A tryptophan sits on a strand of the target, a bacterial YcfA family protein, in a site that also takes in a stretch of helix and nearby loops. The binder is a nanobody of 118 residues, numbered sequentially rather than by an antibody scheme.

Target sequence: MLLSCLFRKNSFKGINIWETLQNLSIDPMKVKEIISIIEDDGWYLVRIRGSHRQYKHLTKVGLVTIPGKLSDDLAPGTLNNILKQSGLK

Starting nanobody: QVQLVESGGGLVQPGGSLRLSCVASGFTSSDYVYNWFRQAPGKEREFVAGVSEITGRTYYADSVKGRFTVSRDDAKNTVYLQMNSLKPEDTGVYYCKRLEEESEYELWGQGTQVTVSS

This is the structural model for those sequences.
């Protein structure tokens, strides 16, 4: 998976991934794809309220909230907020 | 009507094993998640283990890693928690929690008691 490879290559740095994802606007990121990314970082689902999934991390503080159904496209601003909440920015 | 029924709890000696089951009925979607929580007397419920709906990835609290295994059998609408090398600190009521879209409340089972005592 191209995004997985890019994320993997830069995951220790982390800082360039959202710029790369935004450059892929022709093929926008799905909700399920960002979920897979944060789960690889150790976030687990603790609550669903409406169409919002809330994640916790065993060692990181705070919550990550991911809106939308699994097949929905994420807006770039929403993706950026999720990356900031999860500390992958 | 969605129901969650936990079973498999009991009294065991330290070092023993138990397998908990959580059977769900009334659901029709694979967009749900099952997590296991436990509550010791006088303490808050704590996360124990879970399975991702997206990746199938399993997650464990540090206190149970290497000893507990969670799994799903979607054909049986059942989530399992295999607990090995049990310790007295594992004592508590174990709850299965199902996370559904657009729920205004969390769906919990009634719990199953696990007691680890010599």
């Amino acid at each position: 998976m191209l995004l997985s490879c890019l994320f993997r290559k830069n995951s220790f740095k982390g800082i360039n991934i959202w710029e790369t994802l935004q450059n892929l606007s022709i093929d926008p990121m799905k909700v399920k794809e960002i979920i897979s990314i944060i789960e690889d970082d150790g976030w687990y689902l603790v609550r669903i309220r409406g169409s919002h999934r809330q994640y916790k991390h065993l060692t990181k503080v705070g919550l990550v909230t991911i809106p939308g159904k699994l097949s929905d496209d994420l807006a770039p601003g929403t993706l950026n907020n999720i990356l900031k909440q999860s500390g992958l920015k | 009507q969605v129901q969650l029924v936990e079973s498999g709890g009991g009294l065991v000696q330290p070092g023993g094993s138990l397998r908990l089951s959580c059977v769900a009925s009334g659901f029709t979607s694979s967009d749900y998640v099952y997590n296991w929580f436990r509550q010791a007397p006088g303490k808050e419920r704590e996360f124990v283990a879970g399975v991702s709906e997206i990746t199938g990835r399993t997650y464990y609290a540090d206190s149970v890693k290497g000893r507990f295994t969670v799994s799903r059998d979607d054909a049986k609408n059942t989530v399992y928690l295999q607990m090995n090398s049990l310790k007295p600190e594992d004592t508590g009521v174990y709850y299965c929690k199902r996370l559904e879209e657009e729920s205004e409340y969390e769906l919990w089972g009634q719990g199953t008691q696990v007691t680890v005592s010599s």

Every structure and every change in binding here is computed by a predictive model, not measured. Each step edits the current lead, the best design so far. At first this is the starting nanobody, which the model cannot place on the target with confidence.

Were the binder to carry Tyr59→Arg in CDR2, how would it fare against the target?

Prediction: Likely on par with the starting design. Trading an aromatic ring for a positive charge leaves the pose uncertain, so there are no contacts to interpret. Tyr59 stays.

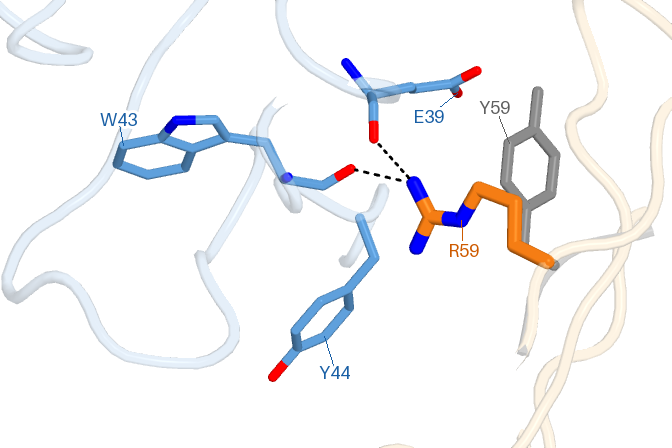
Tyr59→Arg near target Glu39, Trp43 and Tyr44, with the old binder laid onto the new pose, the old side chain gray, the new one orange and target residues blue. The close-ups each come from a single predicted structure, whose polar contacts are dashed; the description keeps to bonds found in a majority of the models.

With Lys97→Ile in CDR3, is binding tightened or loosened?

Prediction: Seemingly neither. The lysine has no reliable placement to compare with, and the hydrophobic isoleucine finds no consistent partner on the target. The edit is dropped.

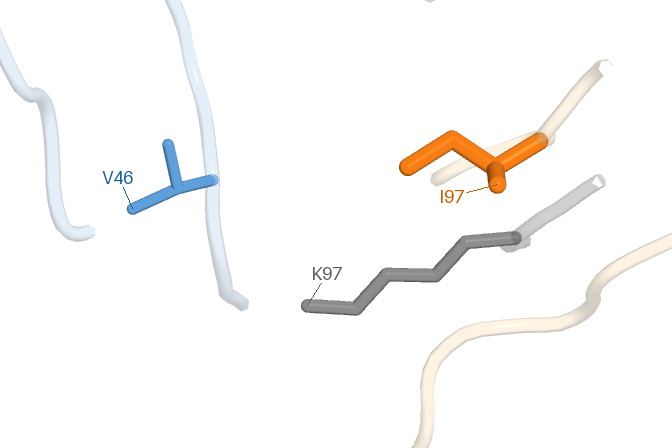
Lys97→Ile beside target Val46.

Is Ile54→Tyr in CDR2 likely to strengthen binding?

Prediction: No, probably neutral. Where the isoleucine could not be placed, the tyrosine lies against target Ile35, Leu45, Arg53 and Leu70, with a backbone hydrogen bond to Lys32. These contacts do not explain the lack of gain, and Ile54 is kept.

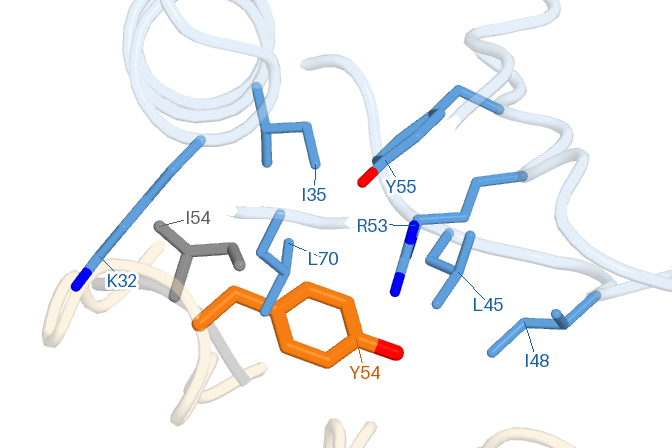
Ile54→Tyr among target Lys32, Ile35, Leu45, Arg53 and Leu70.

True or false: Ser52→Arg in CDR2 makes the nanobody a weaker binder.

Prediction: False, it is expected to become a stronger one. The previously unsettled binder now has a pose in which the arginine rests against Glu39 on the target's helix and forms a salt bridge with it. A long side chain plausibly reaches a surface that serine cannot. This design becomes the current lead.

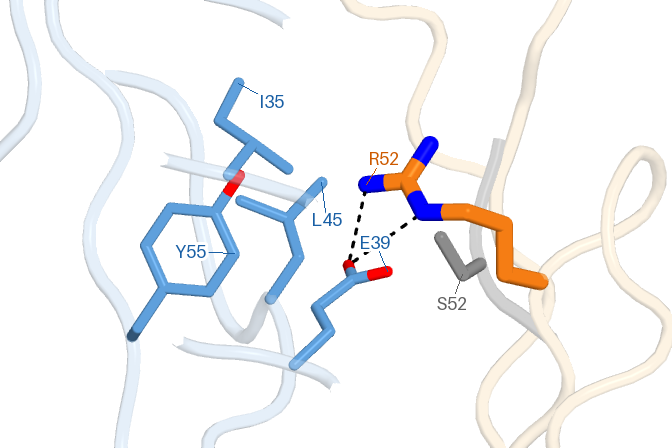
Ser52→Arg with target Ile35, Glu39, Leu45 and Tyr55.

How would a binder carrying Glu101→Leu in CDR3 compare with the current lead?

Prediction: Likely far better. The glutamate lies against target Leu45 and Arg53, with a salt bridge to Arg53 and a hydrogen bond to Tyr55. Leucine instead nestles among target Ile35, Leu45 and Leu70, holding Arg53 through a backbone hydrogen bond. This greasy patch probably suits it better than a charge, which is costly to bury. Binder Glu104 and Glu106 also gain salt bridges, to target Arg53 and Arg49 respectively. Leu101 joins Arg52 in the current lead.

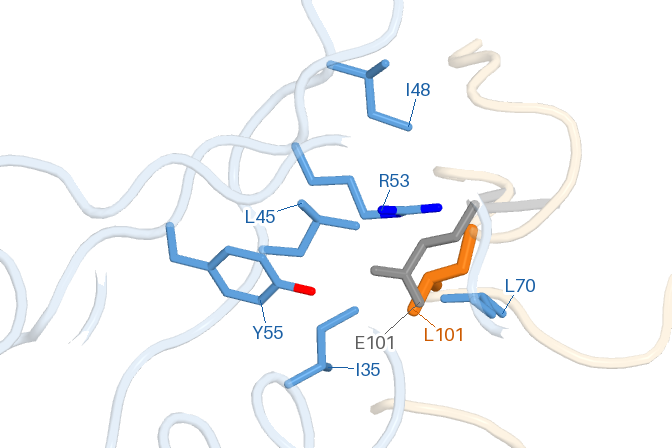
Glu101→Leu among target Ile35, Leu45, Arg53, Tyr55 and Leu70.

Does Glu104→Asp in CDR3 tighten or loosen binding?

Prediction: Neither, by the look of it. The shorter acid still touches target Ser51 but loses the salt bridge to Arg53, and binder Leu101 slips off target Ile35. Neither contact seems essential, a reminder that a salt bridge can add little. The current lead stands.

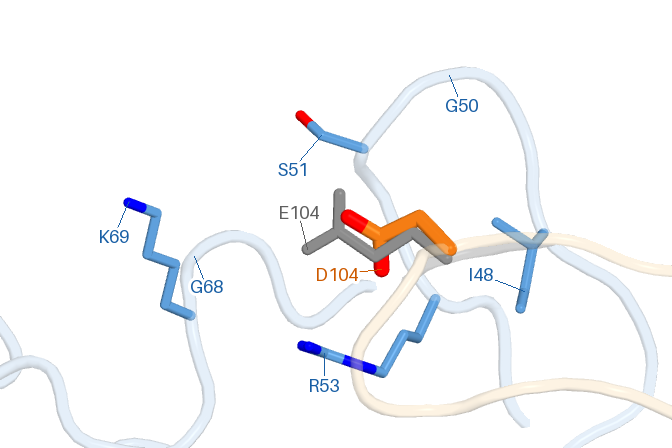
Glu104→Asp near target Ile48, Ser51 and Arg53.

Is Glu102→Trp in CDR3 likely to strengthen binding?

Prediction: No, it probably weakens it greatly. The glutamate leans on Leu70 in a target loop, whereas with tryptophan the model no longer settles on a pose. The bulky ring may not fit there, or the acid may be valuable near the target's basic residues. Glu102 remains.

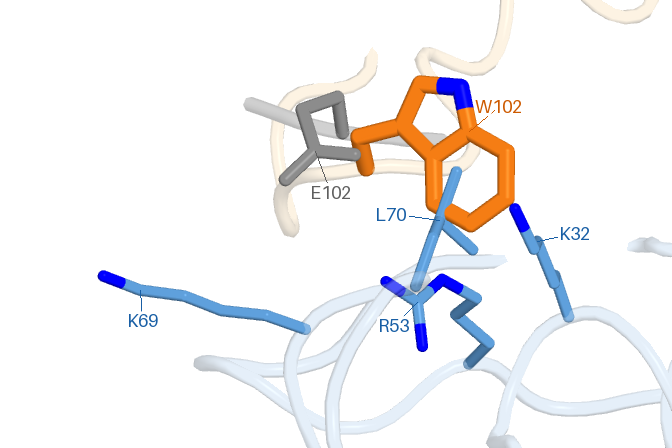
Glu102→Trp, laid onto the earlier design's pose, with target Lys32, Arg53, Lys69 and Leu70.

True or false: Leu99→Trp in CDR3 weakens binding.

Prediction: True, modelled binding becomes much weaker. The leucine lies along target strand residues Leu45, Arg47 and Ile48, and the tryptophan variant cannot be placed reliably. Both side chains are hydrophobic, so size or shape is the likelier problem. The edit is discarded.

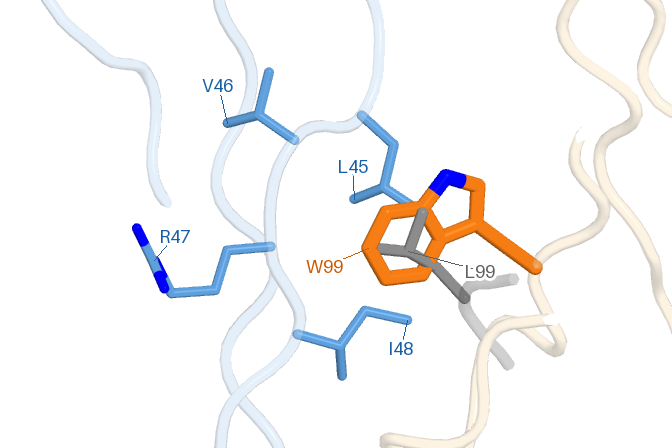
Leu99→Trp beside target Leu45, Val46, Arg47 and Ile48.

Were the binder to carry Glu106→Trp in CDR3, how would it fare?

Prediction: Likely far worse than the current lead. Both residues hydrogen-bond to the backbone of target Ile48, and tryptophan adds packing against that residue, but the salt bridge to target Arg49 disappears. The extra surface apparently cannot replace this charge pair, and Glu106 is retained.

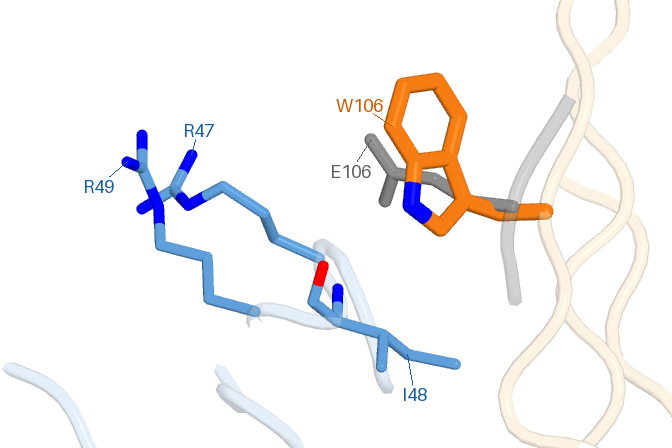
Glu106→Trp with target Arg47, Ile48 and Arg49.

With Arg57→Tyr in CDR2, is binding tightened or loosened?

Prediction: Loosened, by the look of it. Either residue touches target Glu39 and Asp40, and tyrosine even adds a hydrogen bond to Asp40. However, binder Tyr59 loses its hydrogen bond to the backbone of target Trp43, and binder Leu101 leaves target Ile35. A positive charge probably suits the two acids better than a neutral ring does. Arg57 stays.

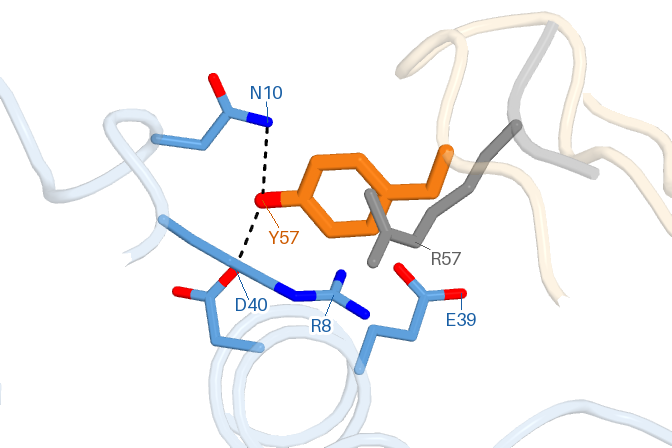
Arg57→Tyr with target Arg8, Asn10, Glu39 and Asp40.

Is Glu102→Tyr in CDR3 likely to strengthen binding?

Prediction: No, it probably weakens it sharply. The glutamate's contact with target Leu70 again gives way to an uncertain pose, so the current lead is unchanged. Both aromatic replacements add bulk and remove charge, and these steps cannot separate the two effects.

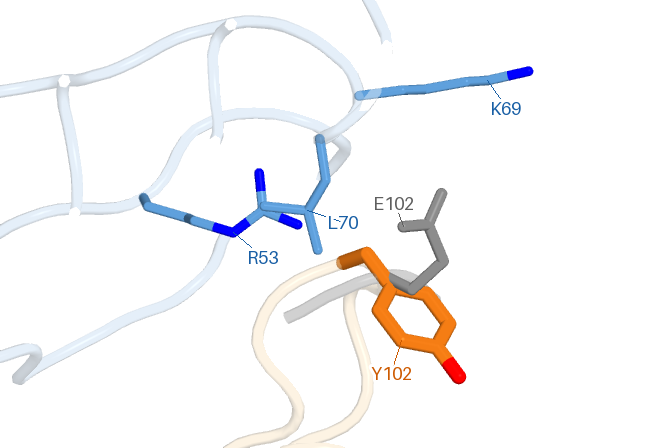
Glu102→Tyr near target Arg53, Lys69 and Leu70.

True or false: Arg52→Asn in CDR2 makes the nanobody a weaker binder.

Prediction: True, it is expected to become far weaker. Asparagine still touches target Glu39, with a hydrogen bond replacing the salt bridge. Binder Tyr59, though, loses its packing against target Trp43 and its hydrogen bonds to the backbones of Glu39 and Trp43. New hydrogen bonds from binder Glu102 and Glu104 to the target backbone at Leu70 and Gly50 do not compensate. Asparagine may be too short to support this side of the interface, and Arg52 is kept.

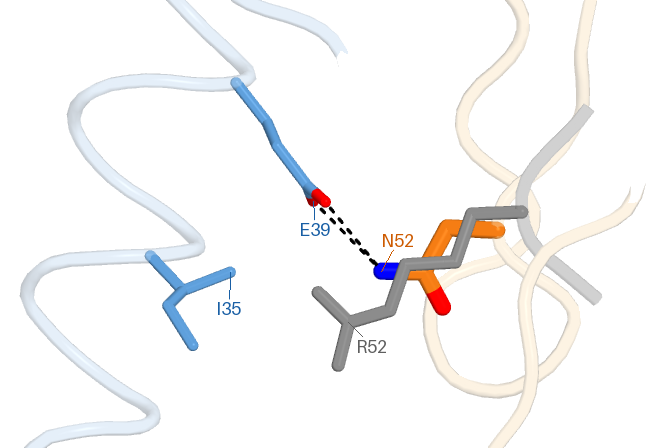
Arg52→Asn beside target Ile35 and Glu39.

How would the binder fare with Glu100→Phe in CDR3?

Prediction: Likely far worse than the current lead. Either side chain only grazes target Ile48. Binder Glu104 gains contact with target Gly50 and loses its salt bridge to Arg53, but that bridge was lost harmlessly in an earlier step. The contacts leave this drop unexplained, and the edit is set aside.

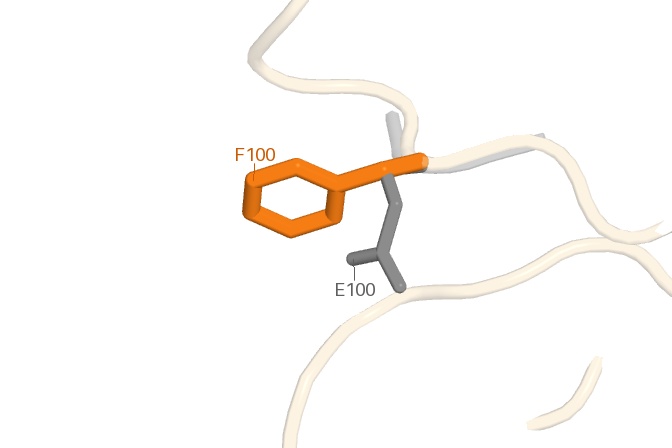
Glu100→Phe, with no target residue close enough to be drawn.

Does Leu101→Ile in CDR3 tighten or loosen binding?

Prediction: It appears to loosen it greatly. The backbone hydrogen bond to target Arg53 survives, but the packing against Ile35, Leu45 and Leu70 is gone, as is the salt bridge from binder Glu106 to target Arg49. Isoleucine branches closer to the backbone, which may keep it from reaching into the patch despite its similar size. Leu101 remains.

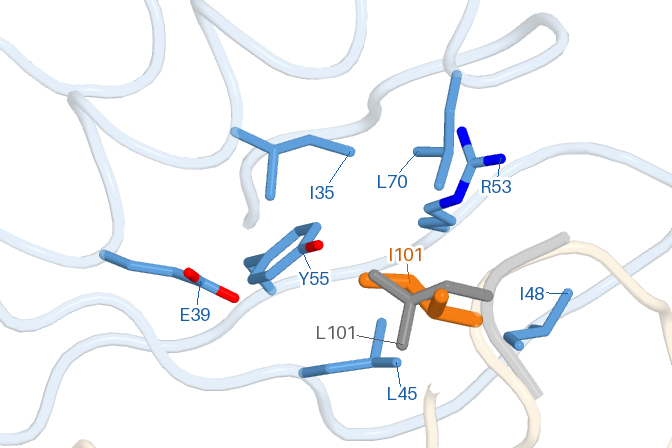
Leu101→Ile with target Ile35, Leu45, Arg53 and Leu70.

Is Arg52→Met in CDR2 likely to strengthen binding?

Prediction: No, probably neutral. Methionine gives up the salt bridge but lies across target Glu39, Gly42, Trp43 and Tyr44 in a shifted pose. Binder Glu53 gains a salt bridge to target Arg53 and a backbone hydrogen bond to target Glu39, whose like charge is now close by. Meanwhile binder Val33 and Arg57 lose touch with target Leu45 and Glu39 respectively, and binder Tyr59 loses its hydrogen bond to target Trp43. Taken with serine and asparagine, this suggests that length matters more than charge here. The current lead keeps Arg52.

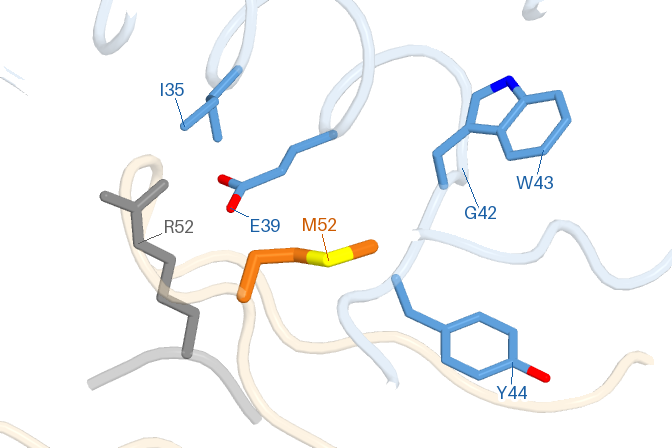
Arg52→Met with target Glu39, Gly42, Trp43 and Tyr44.

True or false: Glu104→Phe in CDR3 weakens binding.

Prediction: False, modelled binding becomes stronger. The glutamate touches target Ser51 and pairs with Arg53, while the phenyl ring spreads over Ile48, Ser51, His52 and Arg53. Aspartate has already suggested that the salt bridge is dispensable, and broad packing seems to be worth more. The edit is carried forward.

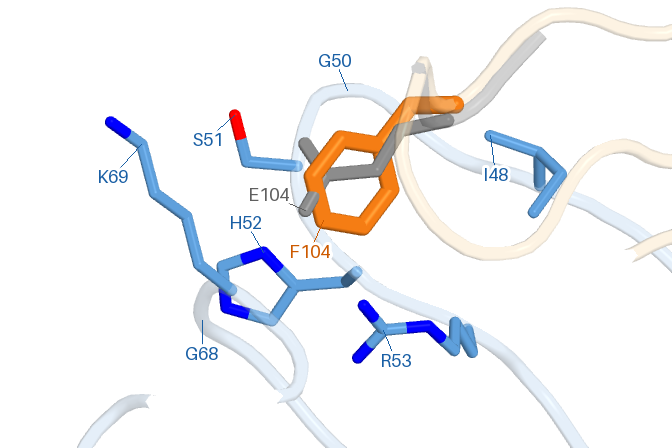
Glu104→Phe among target Ile48, Ser51, His52 and Arg53.

The best design overall is Ser52→Arg + Glu101→Leu + Glu104→Phe. It is predicted to bind far better than the starting nanobody, and its interface is modelled with confidence.

Final sequence: QVQLVESGGGLVQPGGSLRLSCVASGFTSSDYVYNWFRQAPGKEREFVAGVREITGRTYYADSVKGRFTVSRDDAKNTVYLQMNSLKPEDTGVYYCKRLELESFYELWGQGTQVTVSS

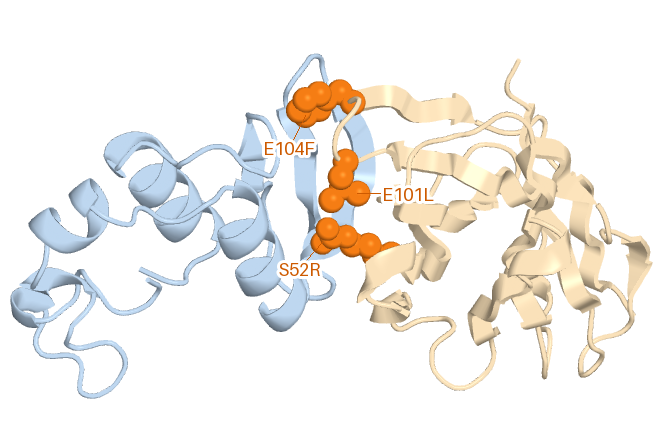
The whole final complex, with the target pale blue, the binder pale orange and the side chains that differ from the start as orange spheres.

Against this target, the predictions favor a CDR3 with well-fitted hydrophobic side chains: Leu99 along the target's strand, Leu101 in the patch formed by target Ile35, Leu45 and Leu70, and Phe104 over target Ile48 and Ser51 to Arg53. They also favor glutamate at binder positions 100, 102 and 106, the last paired with target Arg49.

In CDR2, they favor a long side chain at 52, arginine or methionine, against target Glu39, and an arginine at 57, which forms a salt bridge with target Asp40 in the final model. Binder Asn35, Tyr59 and Lys97 hydrogen-bond to the target's backbone, while framework Phe37 and Phe47 cover target Val46 and Tyr44, though no step tests these residues in the settled pose.

The changes predicted to hurt, and so best avoided, are a short polar residue at binder position 52, tyrosine at 57, isoleucine at 101, and the aromatic replacements tried at 99, 100, 102 and 106.